# A β-rich minibinder on the helix and N-terminal loop of a YcaO domain protein

## The starting pose

The target is a YcaO domain-containing protein from Verrucomicrobiota, and the sequence shown may be one domain of it. The binder is an 81-residue minibinder built largely of β-strands. The poses, contacts and rankings described here all come from structure prediction; none has been measured.

Target sequence: MRATAVGDAMLGVTALRLEHSAPFGEVAVLFRRSAAGHVSYGYSAGSTYRTAVARAAVELARNEFVVSYYKLRSVAREVPNCFERRCLYFAGAEGHAEFLRRAFDRTPRREAKWSVKFDGEIAGAWSKYATVWRVVPEMPSREYLDPKSSFFFW

Starting design: SDEIKMFTVKYKNYTIIIVIFNEDDDDPVTVVIRDDDGDEIIIDEDDDDDATVTLEIDDDGNYRIHVHFDGDDIDIIIKPN

The binder sits across two neighboring features of the target: the N-terminal loop, from M1 to V13, and a helix that includes R50, V53, A54, A57, V58 and R62. Binder strands 1 and 7 run beside the loop. In strand 1, I4 pairs backbone to backbone with target V13 and its side chain rests against V13 and L30, while M6 reaches target A57, L60 and A61. In strand 7, D73, D75 and I77 pair through their backbones with the loop between M1 and G7, and D75 also forms a salt bridge with target R2.

Strands 2, 3 and 4 face the helix. Binder I17 covers target V58, F21 lies against R50 and V53, and V32 and I42 meet A54. Charge matters here too: binder D27 forms a salt bridge with target R50, whereas binder R34 sits near target R62, two like charges close together.

Each design below changes the best one so far, called the template.

## Strand 4 over the helix, strand 7 along the loop

The first design carries E40D + Y63L, and it comes out level with the template in the prediction. Binder E40, in strand 4, rests against target V58; the shorter D40 only grazes it. Residue 63 has no steady target contact before or after. Shortening an acid that meets a nonpolar valine probably costs little, since the acid was poorly matched to begin with. The starting design remains the template.

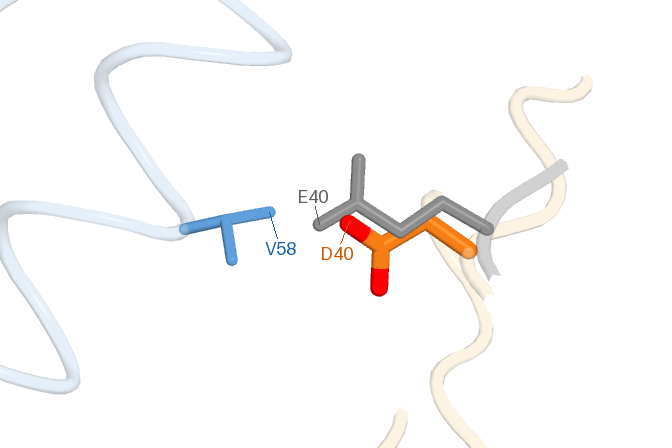
The E40D mutation near target V58, with the old side chain in gray, the new one in orange and the target residue in blue. Only one of the repeated predictions is pictured each time, with dashes for its possible hydrogen bonds; the text follows the consensus of the predictions, so the two can differ.

The next design combines E40Y + I77T + P80Q. It outperforms the template in silico. Y40 now covers both target R55 and V58, where E40 met V58 alone. In strand 7, T77 keeps its backbone pairing with target A5 but loses the one with G7, and residue 80 stays at the margin near A9. A likely contributor is the tyrosine ring, which offers a broad surface to the valine and to the arginine's side chain, although the three mutations are not separated. All three carry forward into the new template.

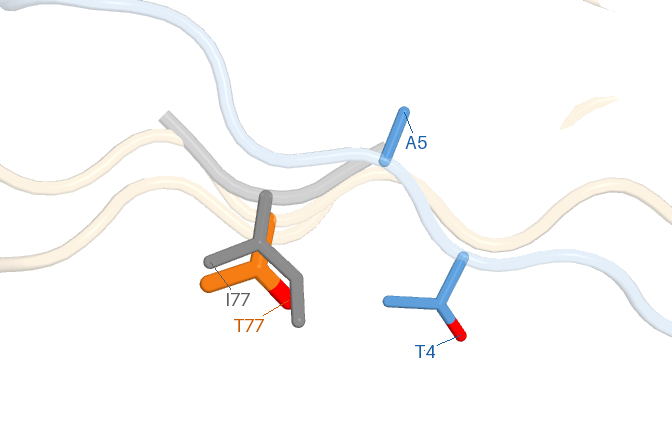
The I77T mutation in strand 7, beside target T4 and A5.

I76F + I78H, also in strand 7, comes out about even with the template in the prediction. F76 settles against target A3, which I76 only skimmed, and H78 gains contact with G7 and L11. Meanwhile binder M6 and F7 both let go of target M10, and K79 loses V6. The larger side chains seem to trade contacts around the loop rather than add to them. The template is unchanged.

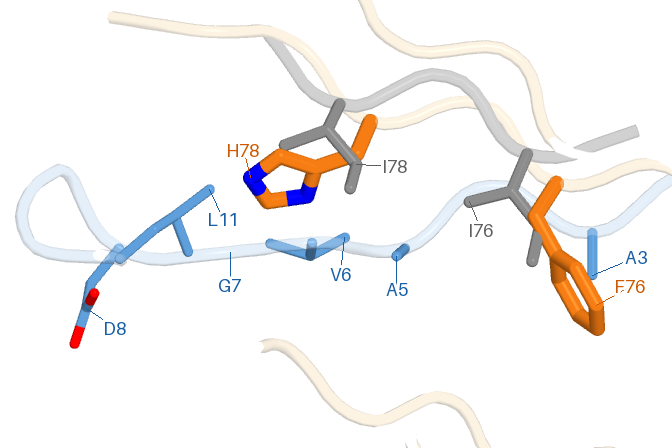
The I76F and I78H mutations along the target loop, with A3, A5, V6, G7, D8 and L11 drawn.

## The nonpolar face of strands 1 and 2

I17L + F21L + I76V falls far behind the template in the prediction. In the template, I17 covers target V58 and F21 spans R50 and V53; with the three mutations, the model no longer places the binder dependably, so there are no new contacts to compare. Replacing F21 removes an aromatic ring from the helix face, which may contribute, but the design cannot say which mutation does the damage. None is kept.

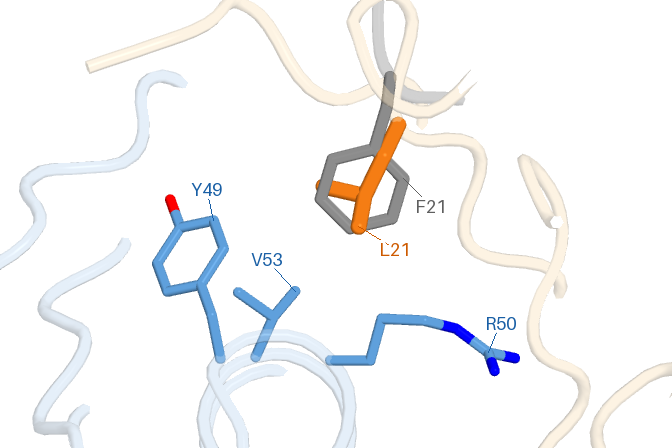
The F21L mutation in strand 2, near target Y49, R50 and V53.

I4T + I17V + T30S also underperforms by a wide margin in silico. Before the change, I4 pairs with target V13 and rests on V13 and L30, I17 covers V58, and T30 hydrogen-bonds to R50. Afterward the prediction gives no reliable placement. T4 is smaller and more polar than isoleucine, a plausible weakness against V13 and L30, but I17V and T30S change at the same time. The template stands.

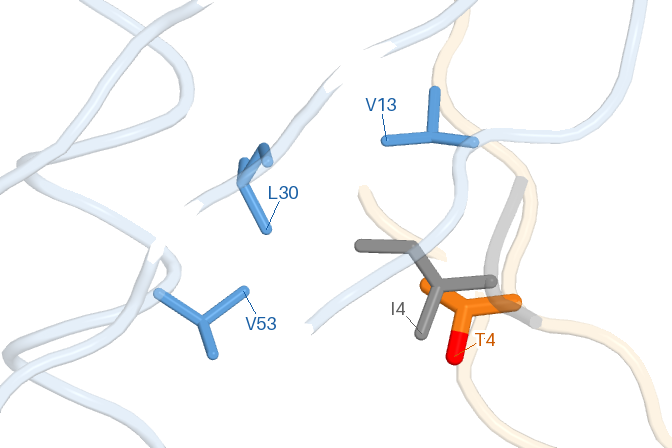
The I4T mutation laid onto the earlier design's pose, near target V13, L30 and V53.

## The chain end and the outer strand

D2Y + I76W comes out behind the template in the prediction. The loss is not obvious from the mutated positions: Y2 keeps the backbone pairing with target A15 and adds contact with Y49, and W76 now lies against A5. Elsewhere, binder M6 and F7 lose target M10. Perhaps the two bulky rings disturb the neighboring fit, but the contacts do not settle it. Neither mutation is retained.

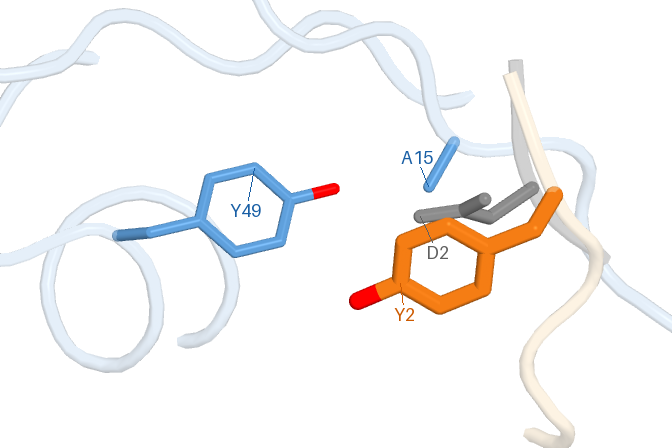
The D2Y mutation near target A15 and Y49.

S1T + E3D + I74E likewise underperforms in silico. T1 gains contact with target L16 and F104, and D2 picks up a hydrogen bond to Y49. Against that, the shorter D3 gives up E3's contact with G12, E74 has no steady contact where I74 grazed A3, and both the M6–M10 and K79–V6 contacts disappear. Lost reach at position 3 may matter, though the trio cannot be untangled. The template stays put.

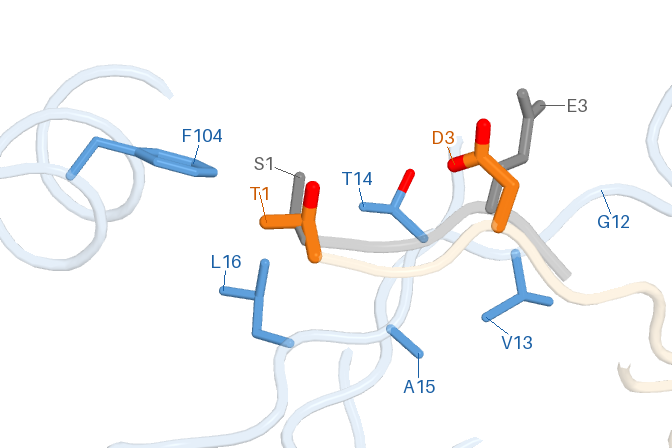
The S1T and E3D mutations at the start of the binder, with target G12, V13, T14, A15, L16 and F104 drawn.

## Strand 1 against the loop

I4V + D27N comes out level with the template in the prediction. V4 keeps the backbone pairing and side-chain contact with target V13, losing only L30. N27 no longer forms D27's salt bridge with R50, yet its backbone still hydrogen-bonds to that arginine and its side chain rests on it. Valine is probably close enough to isoleucine in shape and polarity to serve here. Even so, the template is not replaced.

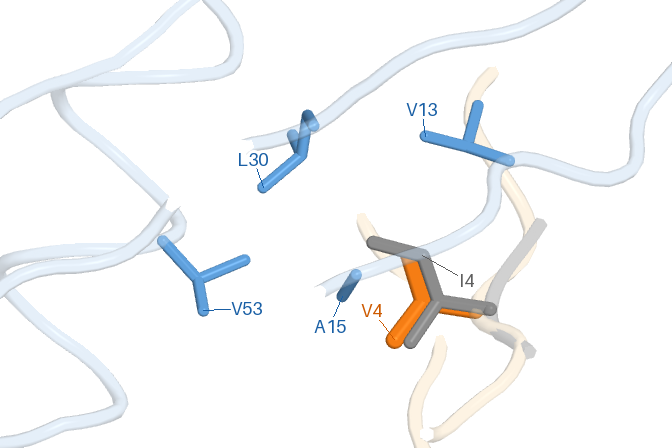
The I4V mutation in strand 1, with target V13, A15, L30 and V53 drawn.

F7A + Q80L is another near tie with the template in silico. Both F7 and A7 rest against target M10, and L80 loses only a marginal touch on A9. Binder M6 gives up its side-chain contact with M10 but gains a backbone pairing with L11, and I20 moves onto M10. The small alanine apparently suffices at this spot, at least alongside Q80L. Nothing carries forward.

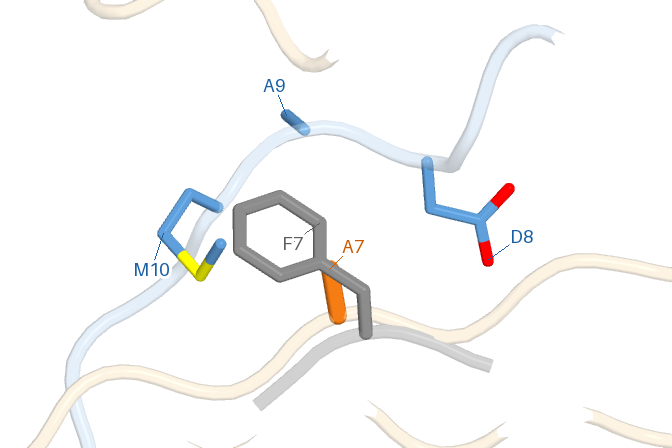
The F7A mutation near target D8, A9 and M10.

D2Y + M6F drops far behind the template in the prediction. M6 is a central residue in the template: its side chain touches target M10, A57, L60 and A61, and its backbone hydrogen-bonds to R32. With both mutations the binder has no trustworthy position on the target. A rigid phenylalanine may fit less easily than flexible methionine in such a crowded place, but D2Y came along and the cause stays open. The template is kept.

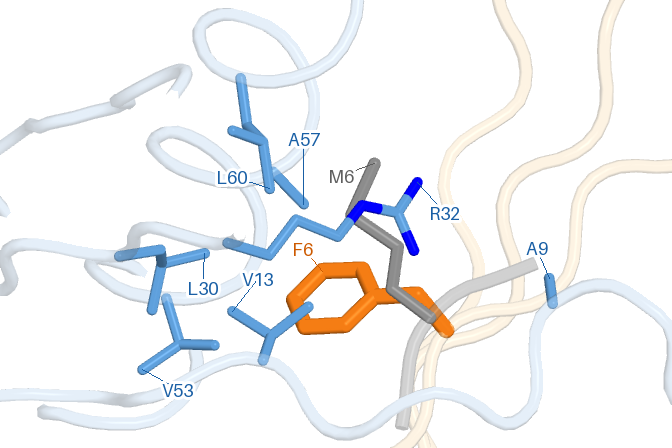
The M6F mutation in strand 1, with target A9, V13, L30, R32, V53, A57 and L60 drawn.

## Around target R50

F21M + V29E + Y40H comes out behind the template in the prediction. On paper, two of the changes look good: M21 touches target Y49 as well as R50 and V53, and E29 forms a salt bridge with R50 where V29 only brushed it. H40, however, keeps V58 and loses R55, and M6 and F7 both lose M10. The smaller, more polar histidine is one plausible weak point, unproven in this combination. None of the three is adopted.

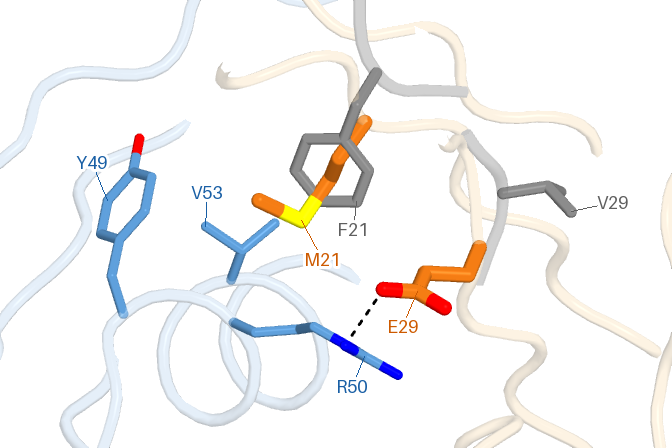
The F21M and V29E mutations near target Y49, R50 and V53.

K5Y + P28S outperforms the template in silico. K5 has no steady target contact, whereas Y5 lies against target L11 and G12, and M6 gains a backbone pairing with L11. In strand 3, S28 hydrogen-bonds to R50, which P28 only skirted. There are costs: D2 loses its pairing with A15, E3 leaves G12 and I4 leaves L30. The gain probably reflects an aromatic side chain meeting a nonpolar stretch of loop, a polar one meeting arginine, or both. The two mutations join the template.

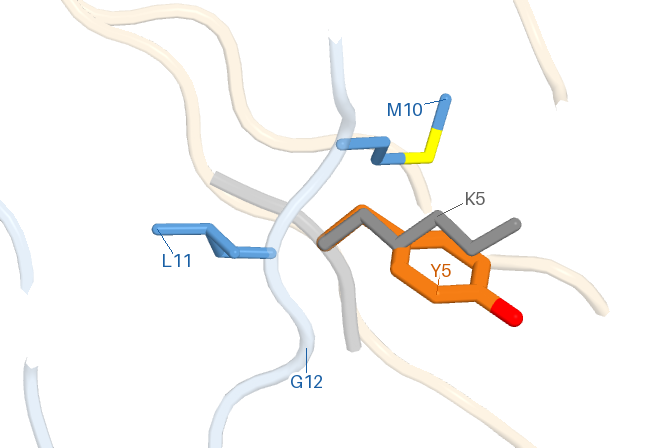
The K5Y mutation in strand 1, near target M10, L11 and G12.

I4N + Y5R + F21L underperforms that new template in silico. N4 still pairs with target V13 and touches its side chain, but R5 merely grazes L11, G12 and V13, and L21 holds V53 while losing R50. The backbone pairings of M6 with L11 and K79 with G7 also vanish. Giving up two aromatic rings is a reasonable suspect, with I4N as a possible accomplice. The template is unchanged.

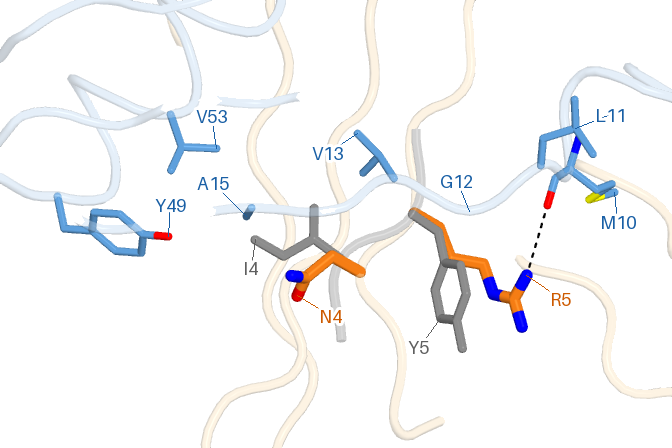
The I4N and Y5R mutations in strand 1, with target M10, L11, G12, V13, A15, Y49 and V53 drawn.

## The helix from V53 to R62

V19L + R34E comes out ahead of the template in the prediction. V19 only skims target V53 and A57; L19 makes full contact with V53, A54 and A57. At position 34, arginine gives way to glutamate, which forms a salt bridge with target R62, and the backbone of G38 hydrogen-bonds to the same arginine. Longer nonpolar reach and opposite charge are both sensible explanations, though their shares are unknown. Both mutations enter the template.

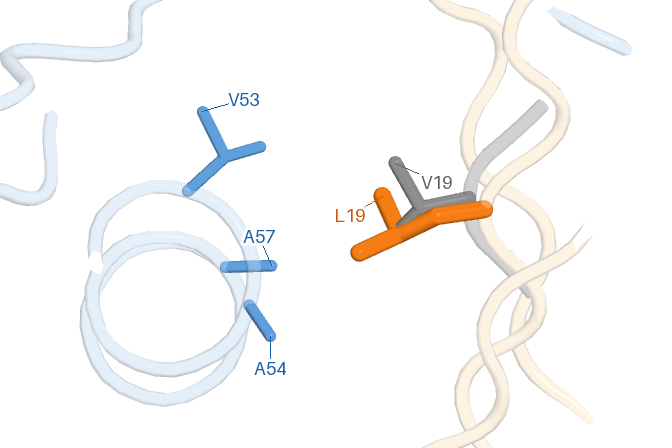
The V19L mutation in strand 2, beside target V53, A54 and A57.

D2E + I74V comes out level with the template in the prediction. D2 has no steady contact in this template, and E2 only brushes target Y49. Residue 74 grazes M1 either way. Both are conservative changes at the edge of the interface, which fits the flat result. The template stays.

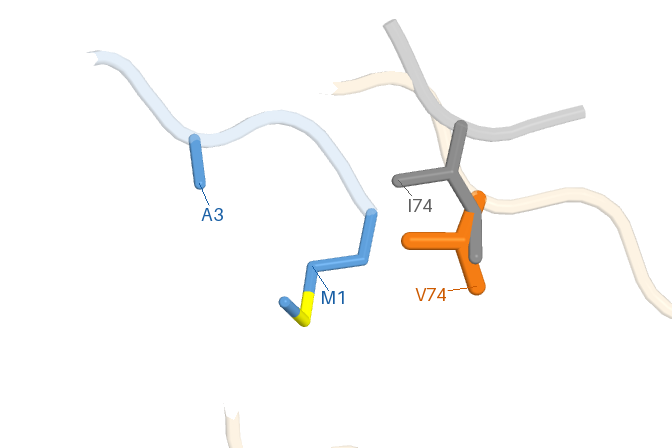
The I74V mutation in strand 7, near target M1 and A3.

L19Q + Y40Q falls far behind the template in silico. L19 covers target V53, A54 and A57, and Y40 covers R55 and V58; with glutamine at both positions, the predicted placement becomes unreliable. Polar glutamine is likely a poor substitute on this largely nonpolar surface, but the pair does not show which loss weighs more. Both are dropped.

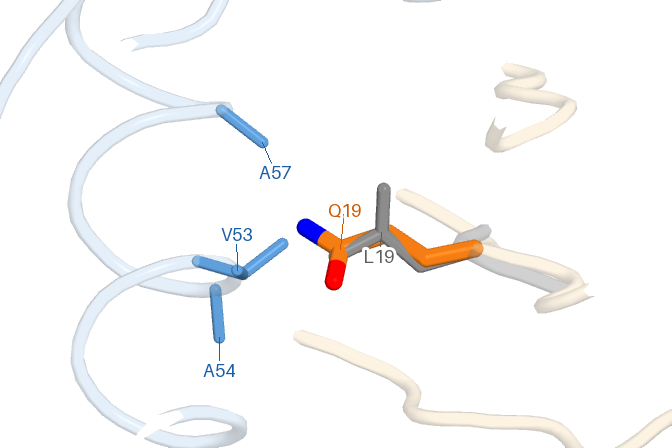
The L19Q mutation near target V53, A54 and A57.

F21Y + K79I comes out about even with the template in the prediction. Y21 stays on target R50 but lets go of V53, while I79 rests on V6, which K79 only grazed. V9, Y11 and Q80 also gain contacts, with A5, A3 and M10 respectively. Tyrosine keeps the aromatic ring at position 21, which may be why little changes. The template remains as it was.

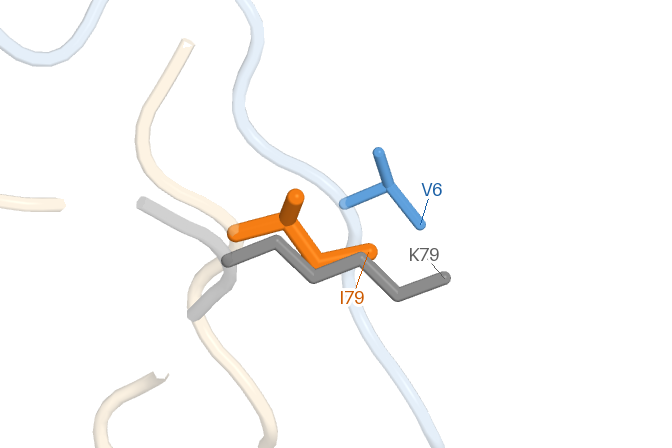
The K79I mutation near target V6.

## What this target wants from a binder

The best design is therefore the template that took in V19L + R34E. Relative to the start it carries K5Y, V19L, P28S, R34E, E40Y, I77T and P80Q, and it is predicted to come out far ahead of the starting design.

Final design: SDEIYMFTVKYKNYTIIILIFNEDDDDSVTVVIEDDDGDYIIIDEDDDDDATVTLEIDDDGNYRIHVHFDGDDIDITIKQN

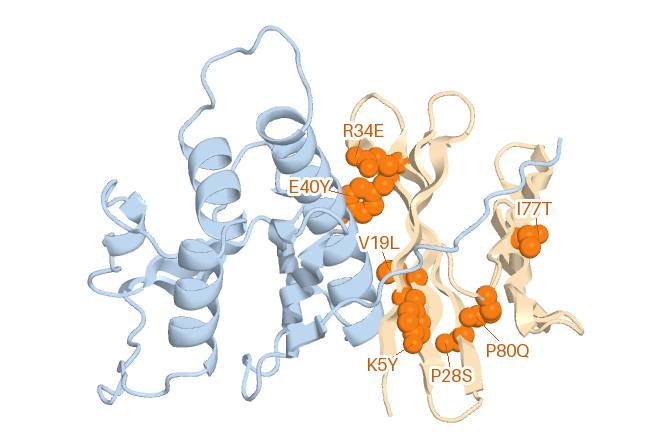
The whole final complex, target in pale blue and binder in pale orange, with the side chains that differ from the start shown as orange spheres.

The predictions favor a binder that covers the target helix with nonpolar and aromatic side chains. Position 19 does well with leucine over V53, A54 and A57. Position 40 favors tyrosine over R55 and V58; histidine and glutamine there both belong to designs that fall behind. At position 21 an aromatic ring looks safest: tyrosine holds level, while the designs with leucine or methionine lose ground, always with other mutations present. Isoleucine is the prudent choice at 17, since both designs that change it fare far worse, again in company.

Along the loop, position 4 favors a branched nonpolar residue facing V13. Valine is tolerated, but threonine and asparagine appear only in designs that fall behind. Tyrosine suits position 5 near L11 and G12, and methionine is best left alone at 6. Position 7 seems more forgiving, as alanine holds level there.

The target's arginines favor acidic or polar partners: glutamate at 34 for R62, serine at 28 for R50, and aspartate at 75 for R2. An added charge is no guarantee, though, because the design with glutamate at 29 loses ground despite its new salt bridge to R50. Likewise, D27N costs its design little.

What to avoid, on these predictions, is arginine facing R62, polar side chains over the helix's nonpolar patch, and bulk added at the chain end merely to gain a contact: both designs with tyrosine at position 2 fall behind, although neither tests it alone. New contacts help only when the rest of the interface keeps its fit.